The target, an HTH MarR-type domain-containing protein from Alcaligenaceae: MMMFQLYRAWSASNPIFIRLCEGRFNITRREWRILAIANMHPALTGTALAEAAALDTARCSRAVSTLCEKGLLKRTRDTKDSRVVHVSVTELGMQRYEEVMPVVASLNEEIFQDLSAAELSALSSMLDRVTSRAALMLESNVVQERARRNR

The starting design, a 71-residue minibinder: MTKKEVRERIKFLKRYYRLRLKAIKRAIRQHKRNAKTNKLYRGAVKISKQHYKDVKAEYKRTIRELKALLQ

Structure prediction before any mutation:
Amino acid sequence: MMMFQLYRAWSASNPIFIRLCEGRFNITRREWRILAIANMHPALTGTALAEAAALDTARCSRAVSTLCEKGLLKRTRDTKDSRVVHVSVTELGMQRYEEVMPVVASLNEEIFQDLSAAELSALSSMLDRVTSRAALMLESNVVQERARRNR
Amino acid sequence: MTKKEVRERIKFLKRYYRLRLKAIKRAIRQHKRNAKTNKLYRGAVKISKQHYKDVKAEYKRTIRELKALLQ
Repeated sequence: MMMFQLYRAWSASNPIFIRLCEGRFNITRREWRILAIANMHPALTGTALAEAAALDTARCSRAVSTLCEKGLLKRTRDTKDSRVVHVSVTELGMQRYEEVMPVVASLNEEIFQDLSAAELSALSSMLDRVTSRAALMLESNVVQERARRNR
Repeated sequence: MTKKEVRERIKFLKRYYRLRLKAIKRAIRQHKRNAKTNKLYRGAVKISKQHYKDVKAEYKRTIRELKALLQ
């Protein structure tokens, strides 16, 4: 089944990046993902950041708080609506991102080294289409039953 | 977007990319030093240099596109 093949590829590669983030750079994989998104998309709201990171809002908020304590992110109130809080990267956060990103990217290139540029482009396009289709199926309630509350 | 909003976005992005390019240059120097004693950083030097070029090109393209909205 194709969905299990995708899971196996991710599961095989993810520990490499966990060891890098935690062992070398003293940040979690989750913190790295949030820092990377904040560096590429300045001034997202906490909700938008959680969505982009594929995290629930509570887990995202805790990681943002830890990154703020480390001086890598900051929270800023919207100038037009003080109830809206944006998350942005600090200068130190940009420096940390640029320190870590090339190492992450180098390992990513090694994982995919047996694929051609054309194969990588095709794979990227196919994964985008599958992701978009899954989002539409979920929105349409193709499965009407809900997950159990405590799972 | 109003022309005022476009000008404000250009000003913000110029500062943002300036800081980002500065951070990449700093990372290149750091990775060059680390690569002398740690093979993990050899690939990082190559990627950082290409990344600098790509971000610089992205900056130029993005600013050009926004300036076109002011015409």

The site is mostly helical, centred on target residues E91 to E110, with R24 and N39 alongside. The binder's first helix lies along target M94, Q95, E98 and E99, and its second covers target P102 to E109. All structures here, and the effect of every sequence change, are computed rather than measured. Substitutions are always in the binder, and each variant is built from, and compared with, the best design so far.

Q: What does F12M/Q30N/G43S/I47N do?

A: It is predicted to impair binding. Binder I47 lies against target P102, A105, S106 and E109, whereas asparagine packs only on P102 and hydrogen-bonds to S106. The other three positions make little contact either way, so lost packing at 47 is a plausible cause.

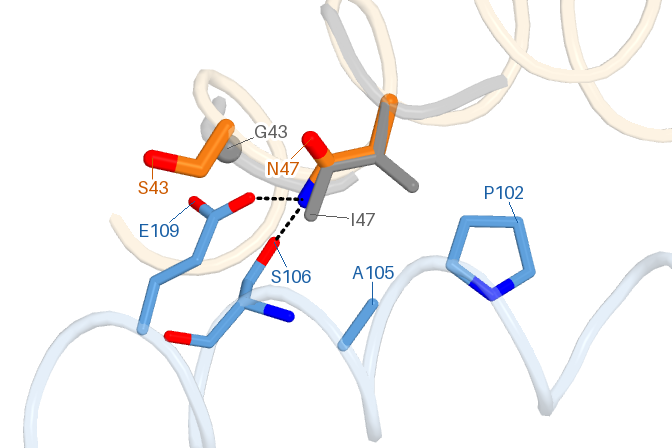
I47N and G43S near target P102, A105, S106 and E109, with old side chains gray, new ones orange and target residues blue. Dashes in these pictures mark polar contacts in a single prediction; the description keeps to bonds found in a majority of the models.

Q: What about R20A/K22S/R26F/A44R?

A: Predicted binding is far weaker, with no reliable placement of the binder. The substitutions remove the salt bridges from binder R20 and K22 to target E98 and E91. They also put a long, charged side chain where binder A44 fits against target P102 and V103. Any of these could contribute.

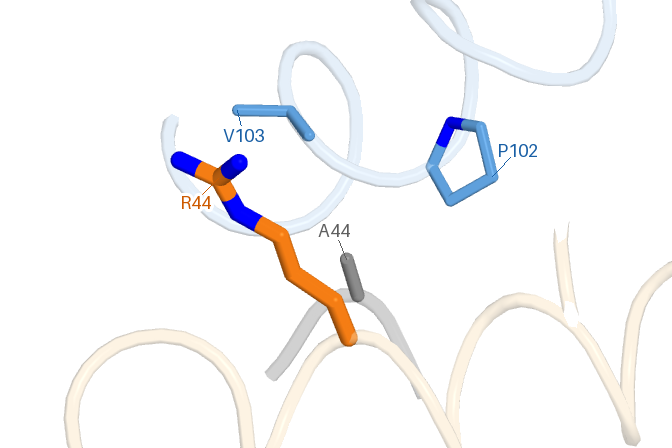
A44R laid onto the earlier design's pose, beside target P102 and V103.

Q: How does I47S fare on its own?

A: It is predicted to be severely damaging. Serine keeps the contact with target P102 but loses A105, S106 and E109. This patch on the target helix appears to need more nonpolar bulk than serine offers.

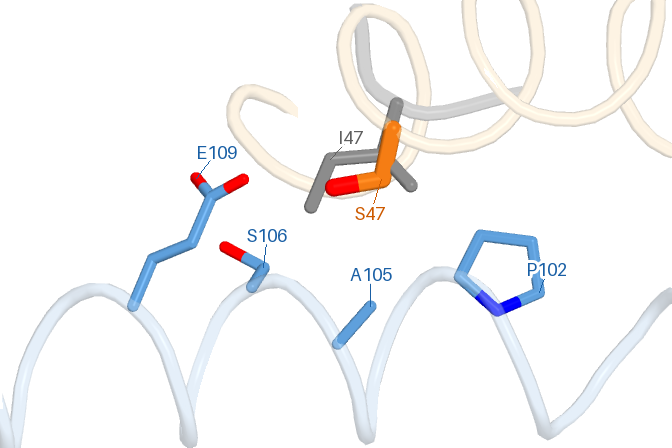
I47S with target P102, A105, S106 and E109.

Q: What follows from A23V/L40F/G43R?

A: Predicted binding is weaker. Binder V23 retains target M94 and Q95 but loses E98, perhaps because a branched side chain fits less snugly than alanine. Binder F40 still covers target V103 and L107, and R43 leans on target S106, so the contacts leave the cause uncertain.

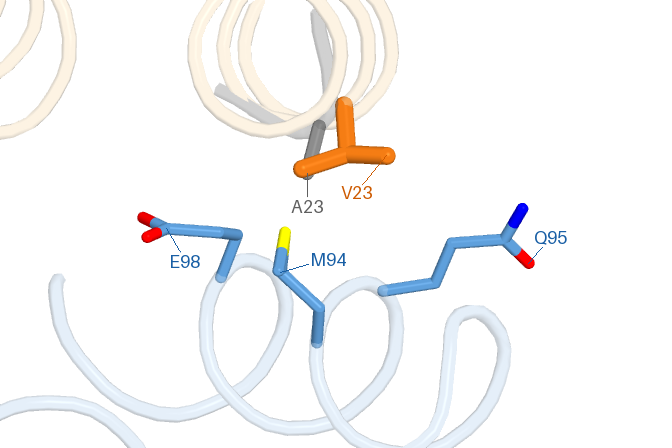
A23V with target M94, Q95 and E98.

Q: And L19G/R20Y/L40V/Y41V?

A: This variant is predicted to impair binding greatly, and its position on the target is unresolved. It gives up binder R20's salt bridge to target E98 and Y41's hydrogen bond to target R24, and shortens the side chain facing target V103 and L107. Glycine may also loosen the first helix.

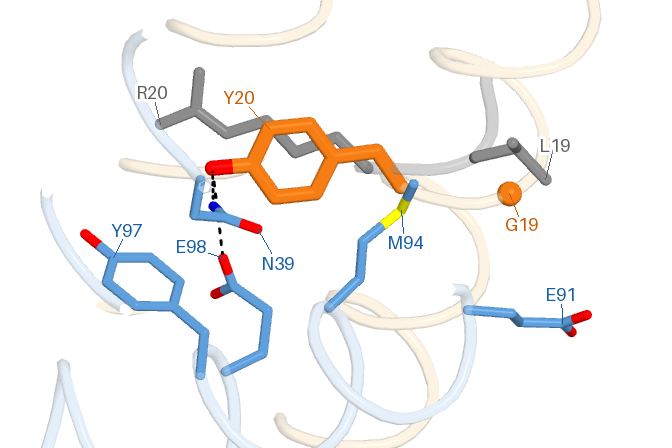
R20Y and L19G with target N39, E91, M94, Y97 and E98.

Q: What is the effect of R20K/A27G/L40Y?

A: The set is predicted to be damaging. Binder K20 preserves the salt bridge to target E98, and Y40 still rests on target V103 and L107. Glycine, however, loses binder A27's contact with E98 and favors helices less, which may account for part of the decline.

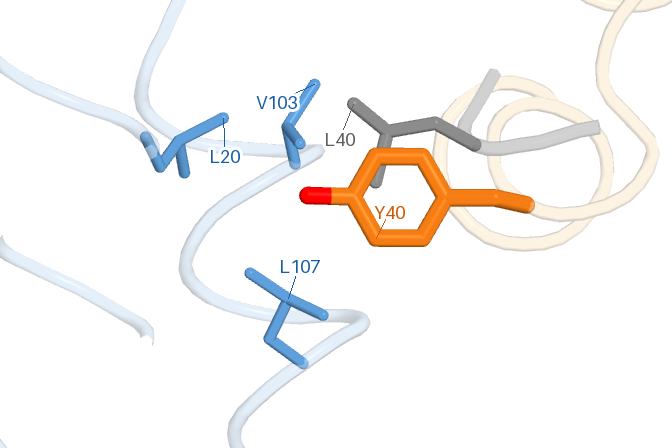
L40Y with target L20, V103 and L107.

Q: Where does Y16F/K22E/N38H/I47L lead?

A: It leads to weaker predicted binding. Without its hydroxyl, binder F16 cannot hydrogen-bond to the backbone of target N39. Reversing the charge at binder 22 breaks the salt bridge to target E91, and L47 slips off target P102. These losses cannot be weighed separately.

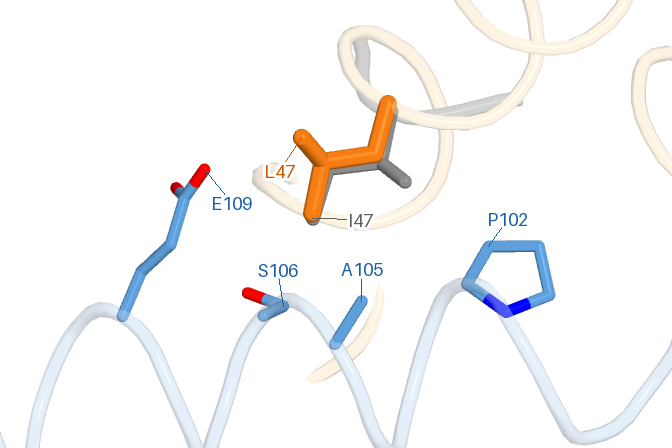
I47L with target P102, A105, S106 and E109.

Q: What happens with F12Y?

A: It is predicted to be tolerated, with no clear gain. Binder F12 only grazes target P42, and tyrosine makes no lasting contact, so little seems to depend on this ring.

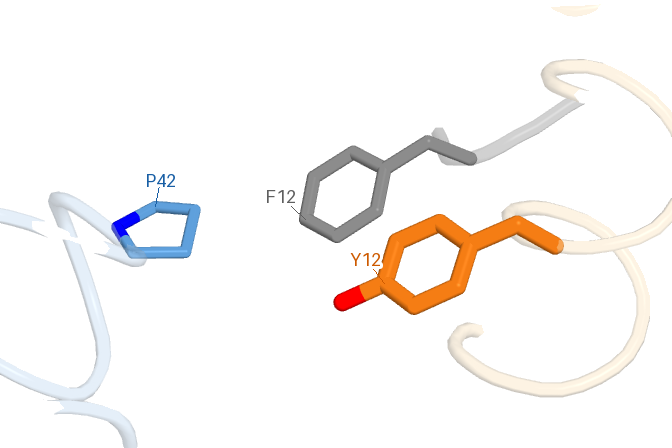
F12Y beside target P42.

Q: How about I24R/L40V/Y41T/A44W?

A: Predicted binding is much weaker, and no dependable pose emerges. Tryptophan may crowd target P102 and V103 where alanine fitted. Meanwhile, the side chains at binder 40 and 41 shrink, and the isoleucine against target E98 is replaced, so no single substitution can be blamed.

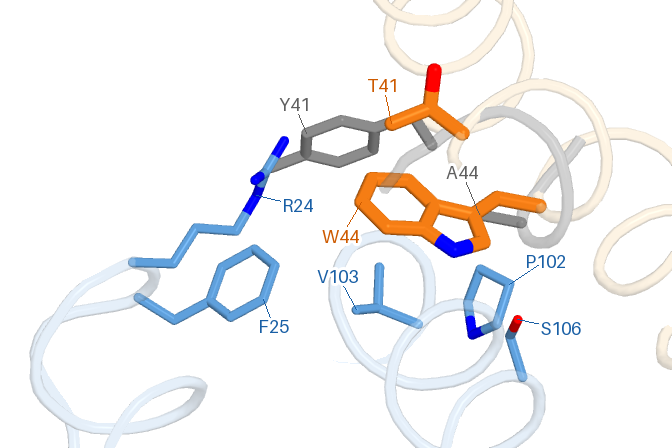
A44W and Y41T with target R24, F25, P102, V103 and S106.

Q: What does I47K bring?

A: It is predicted to impair binding. Lysine reaches the same target residues as isoleucine and adds a salt bridge to E109, though binder H51 loses target M101. Isoleucine's branched, nonpolar shape may be worth more here than a charge pair.

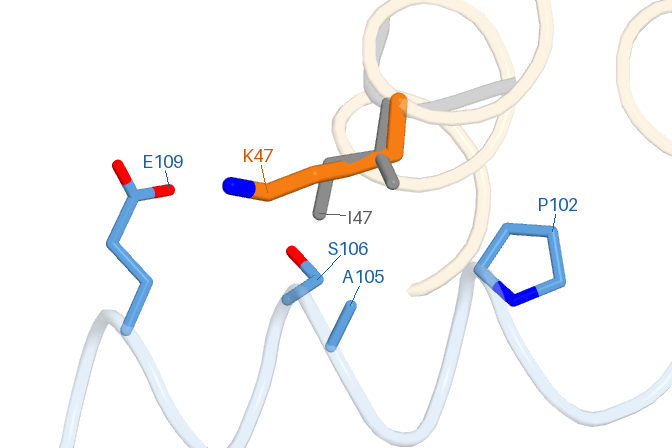
I47K with target P102, A105, S106 and E109.

Q: What comes of Y16K/A27D/H31N/N34D?

A: Predicted binding is about unchanged. Binder K16 loses the tyrosine's contacts, D27 sits near the like charge of target E99, and N31 leaves E99 and P102. In exchange, binder N31 hydrogen-bonds to target R24 and D34 forms a salt bridge with it. Gains and losses may cancel, and the starting design remains the best so far.

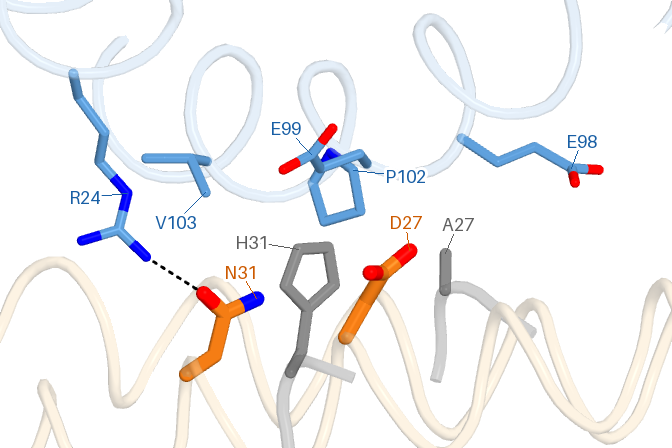
H31N and A27D with target R24, E98, E99, P102 and V103.

Q: What does Y16W do?

A: It is predicted to improve binding, and is carried forward. Tryptophan gives up the hydrogen bond to target N39 but spreads over target N39, M40, H41, P42 and M94, while binder R20 also settles against M94. The broader ring apparently more than repays the lost bond.

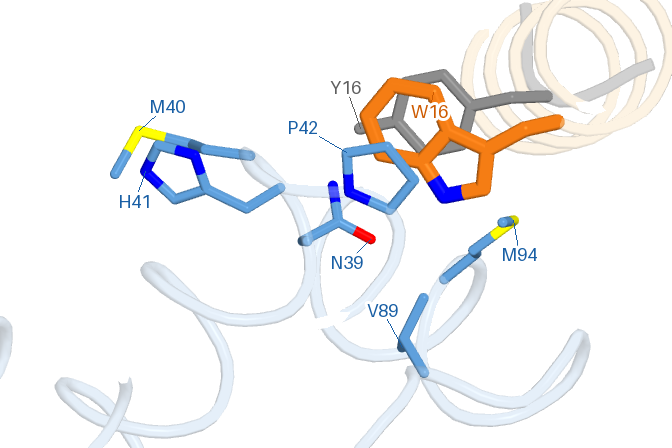
Y16W with target N39, M40, H41, P42, V89 and M94.

Q: How does Q30R fare?

A: Predicted binding stays about level, so it is not kept. Binder Q30 just brushes target E99, while arginine forms a salt bridge with it. Such a pair may gain little if water competes for both charges.

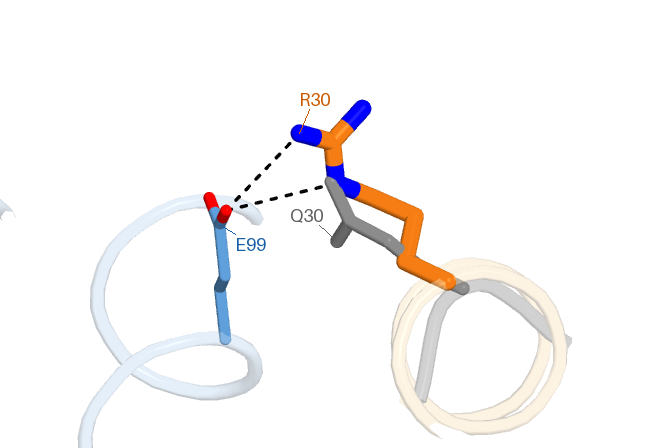
Q30R beside target E99.

Q: And L19M?

A: This is predicted to be tolerated, without benefit, and leucine stays. Both side chains lie against target E91 and M94, so either nonpolar shape seems adequate.

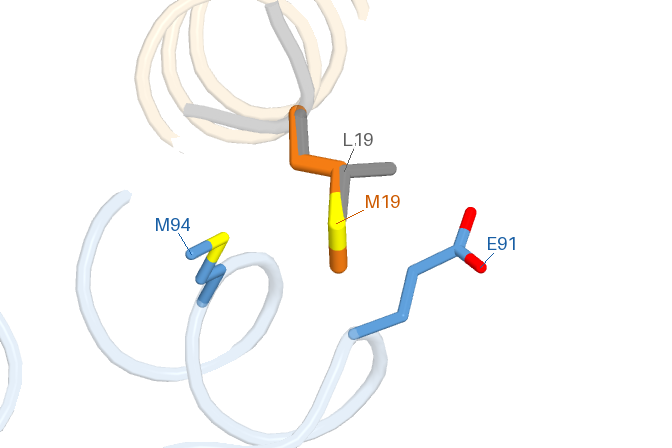
L19M with target E91 and M94.

Q: What is the result of H31F/S48A/H51R?

A: The trio is predicted to be advantageous and joins Y16W in the best design so far. Binder F31 trades a hydrogen bond to the backbone of target E99 for packing that extends to V103, and A48 stays on target P102. Binder R51 forms a salt bridge with target E98, as does R20, although K22 loses its bridge to target E91. Nonpolar cover and charge pairing may both help.

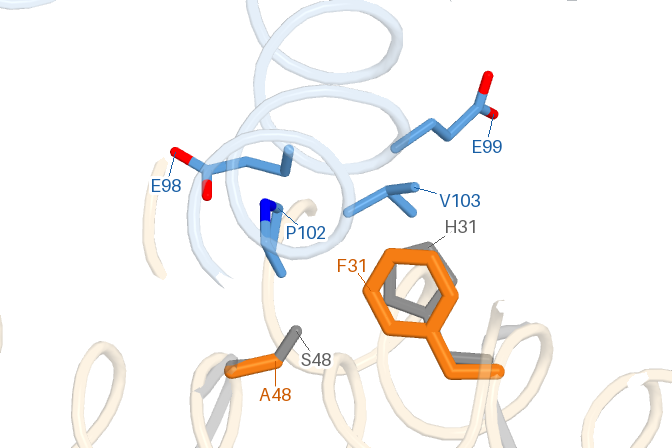
H31F and S48A with target E98, E99, P102 and V103.

Q: What about F12E/N38R/Y41D/K46P?

A: Predicted binding is stronger, and all four are kept. Binder D41 replaces tyrosine's hydrogen bond to target R24 with a salt bridge, giving up contact with V103. Binder R38 lies against R24 despite their like charges, while E12 and P46 have no lasting target contact. Binder K39 now pairs with target E110, and the L40 backbone hydrogen-bonds to target S106. The new polar links may explain the gain, but no substitution is isolated.

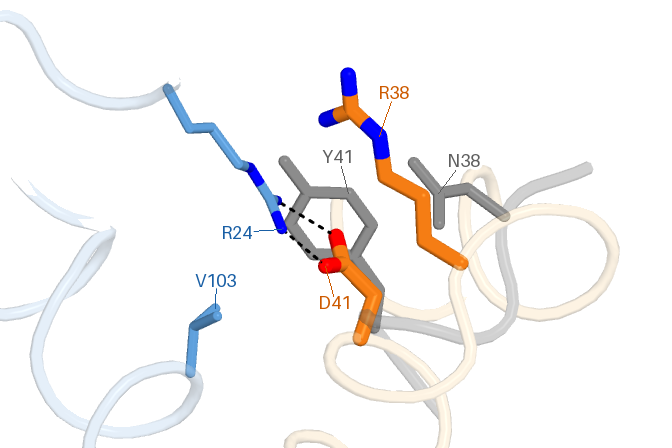
Y41D and N38R with target R24 and V103.

The best design overall carries F12E/Y16W/H31F/N38R/Y41D/K46P/S48A/H51R. Its modelled interface is confident, and its predicted binding is far stronger than the starting design's.

Its sequence: MTKKEVRERIKELKRWYRLRLKAIKRAIRQFKRNAKTRKLDRGAVPIAKQRYKDVKAEYKRTIRELKALLQ

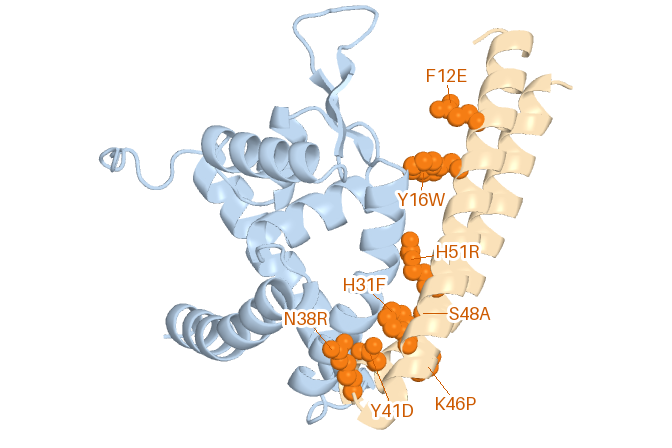
The final complex, with the target pale blue, the binder pale orange and side chains that differ from the start as orange spheres.

The predictions favor nonpolar cover along the target helix from M94 to E109. Single substitutions give the clearest evidence: isoleucine at binder 47, over target P102, A105, S106 and E109, and tryptophan at binder 16, which ends up against target T90, E91 and M94. Grouped substitutions suggest phenylalanine at binder 31 and leucine at 40 around target V103, with small alanines at 23, 44 and 48.

Around that packing, the favored design matches the target's charges: binder R20 and R51 meet target E98, binder D41 meets target R24, and binder K39 meets target E110. An extra salt bridge alone does not ensure a predicted gain. The predictions argue against small polar or charged side chains at binder 47 and, less certainly, against bulk at 44, glycine in the first helix and loss of the positive charge at 20.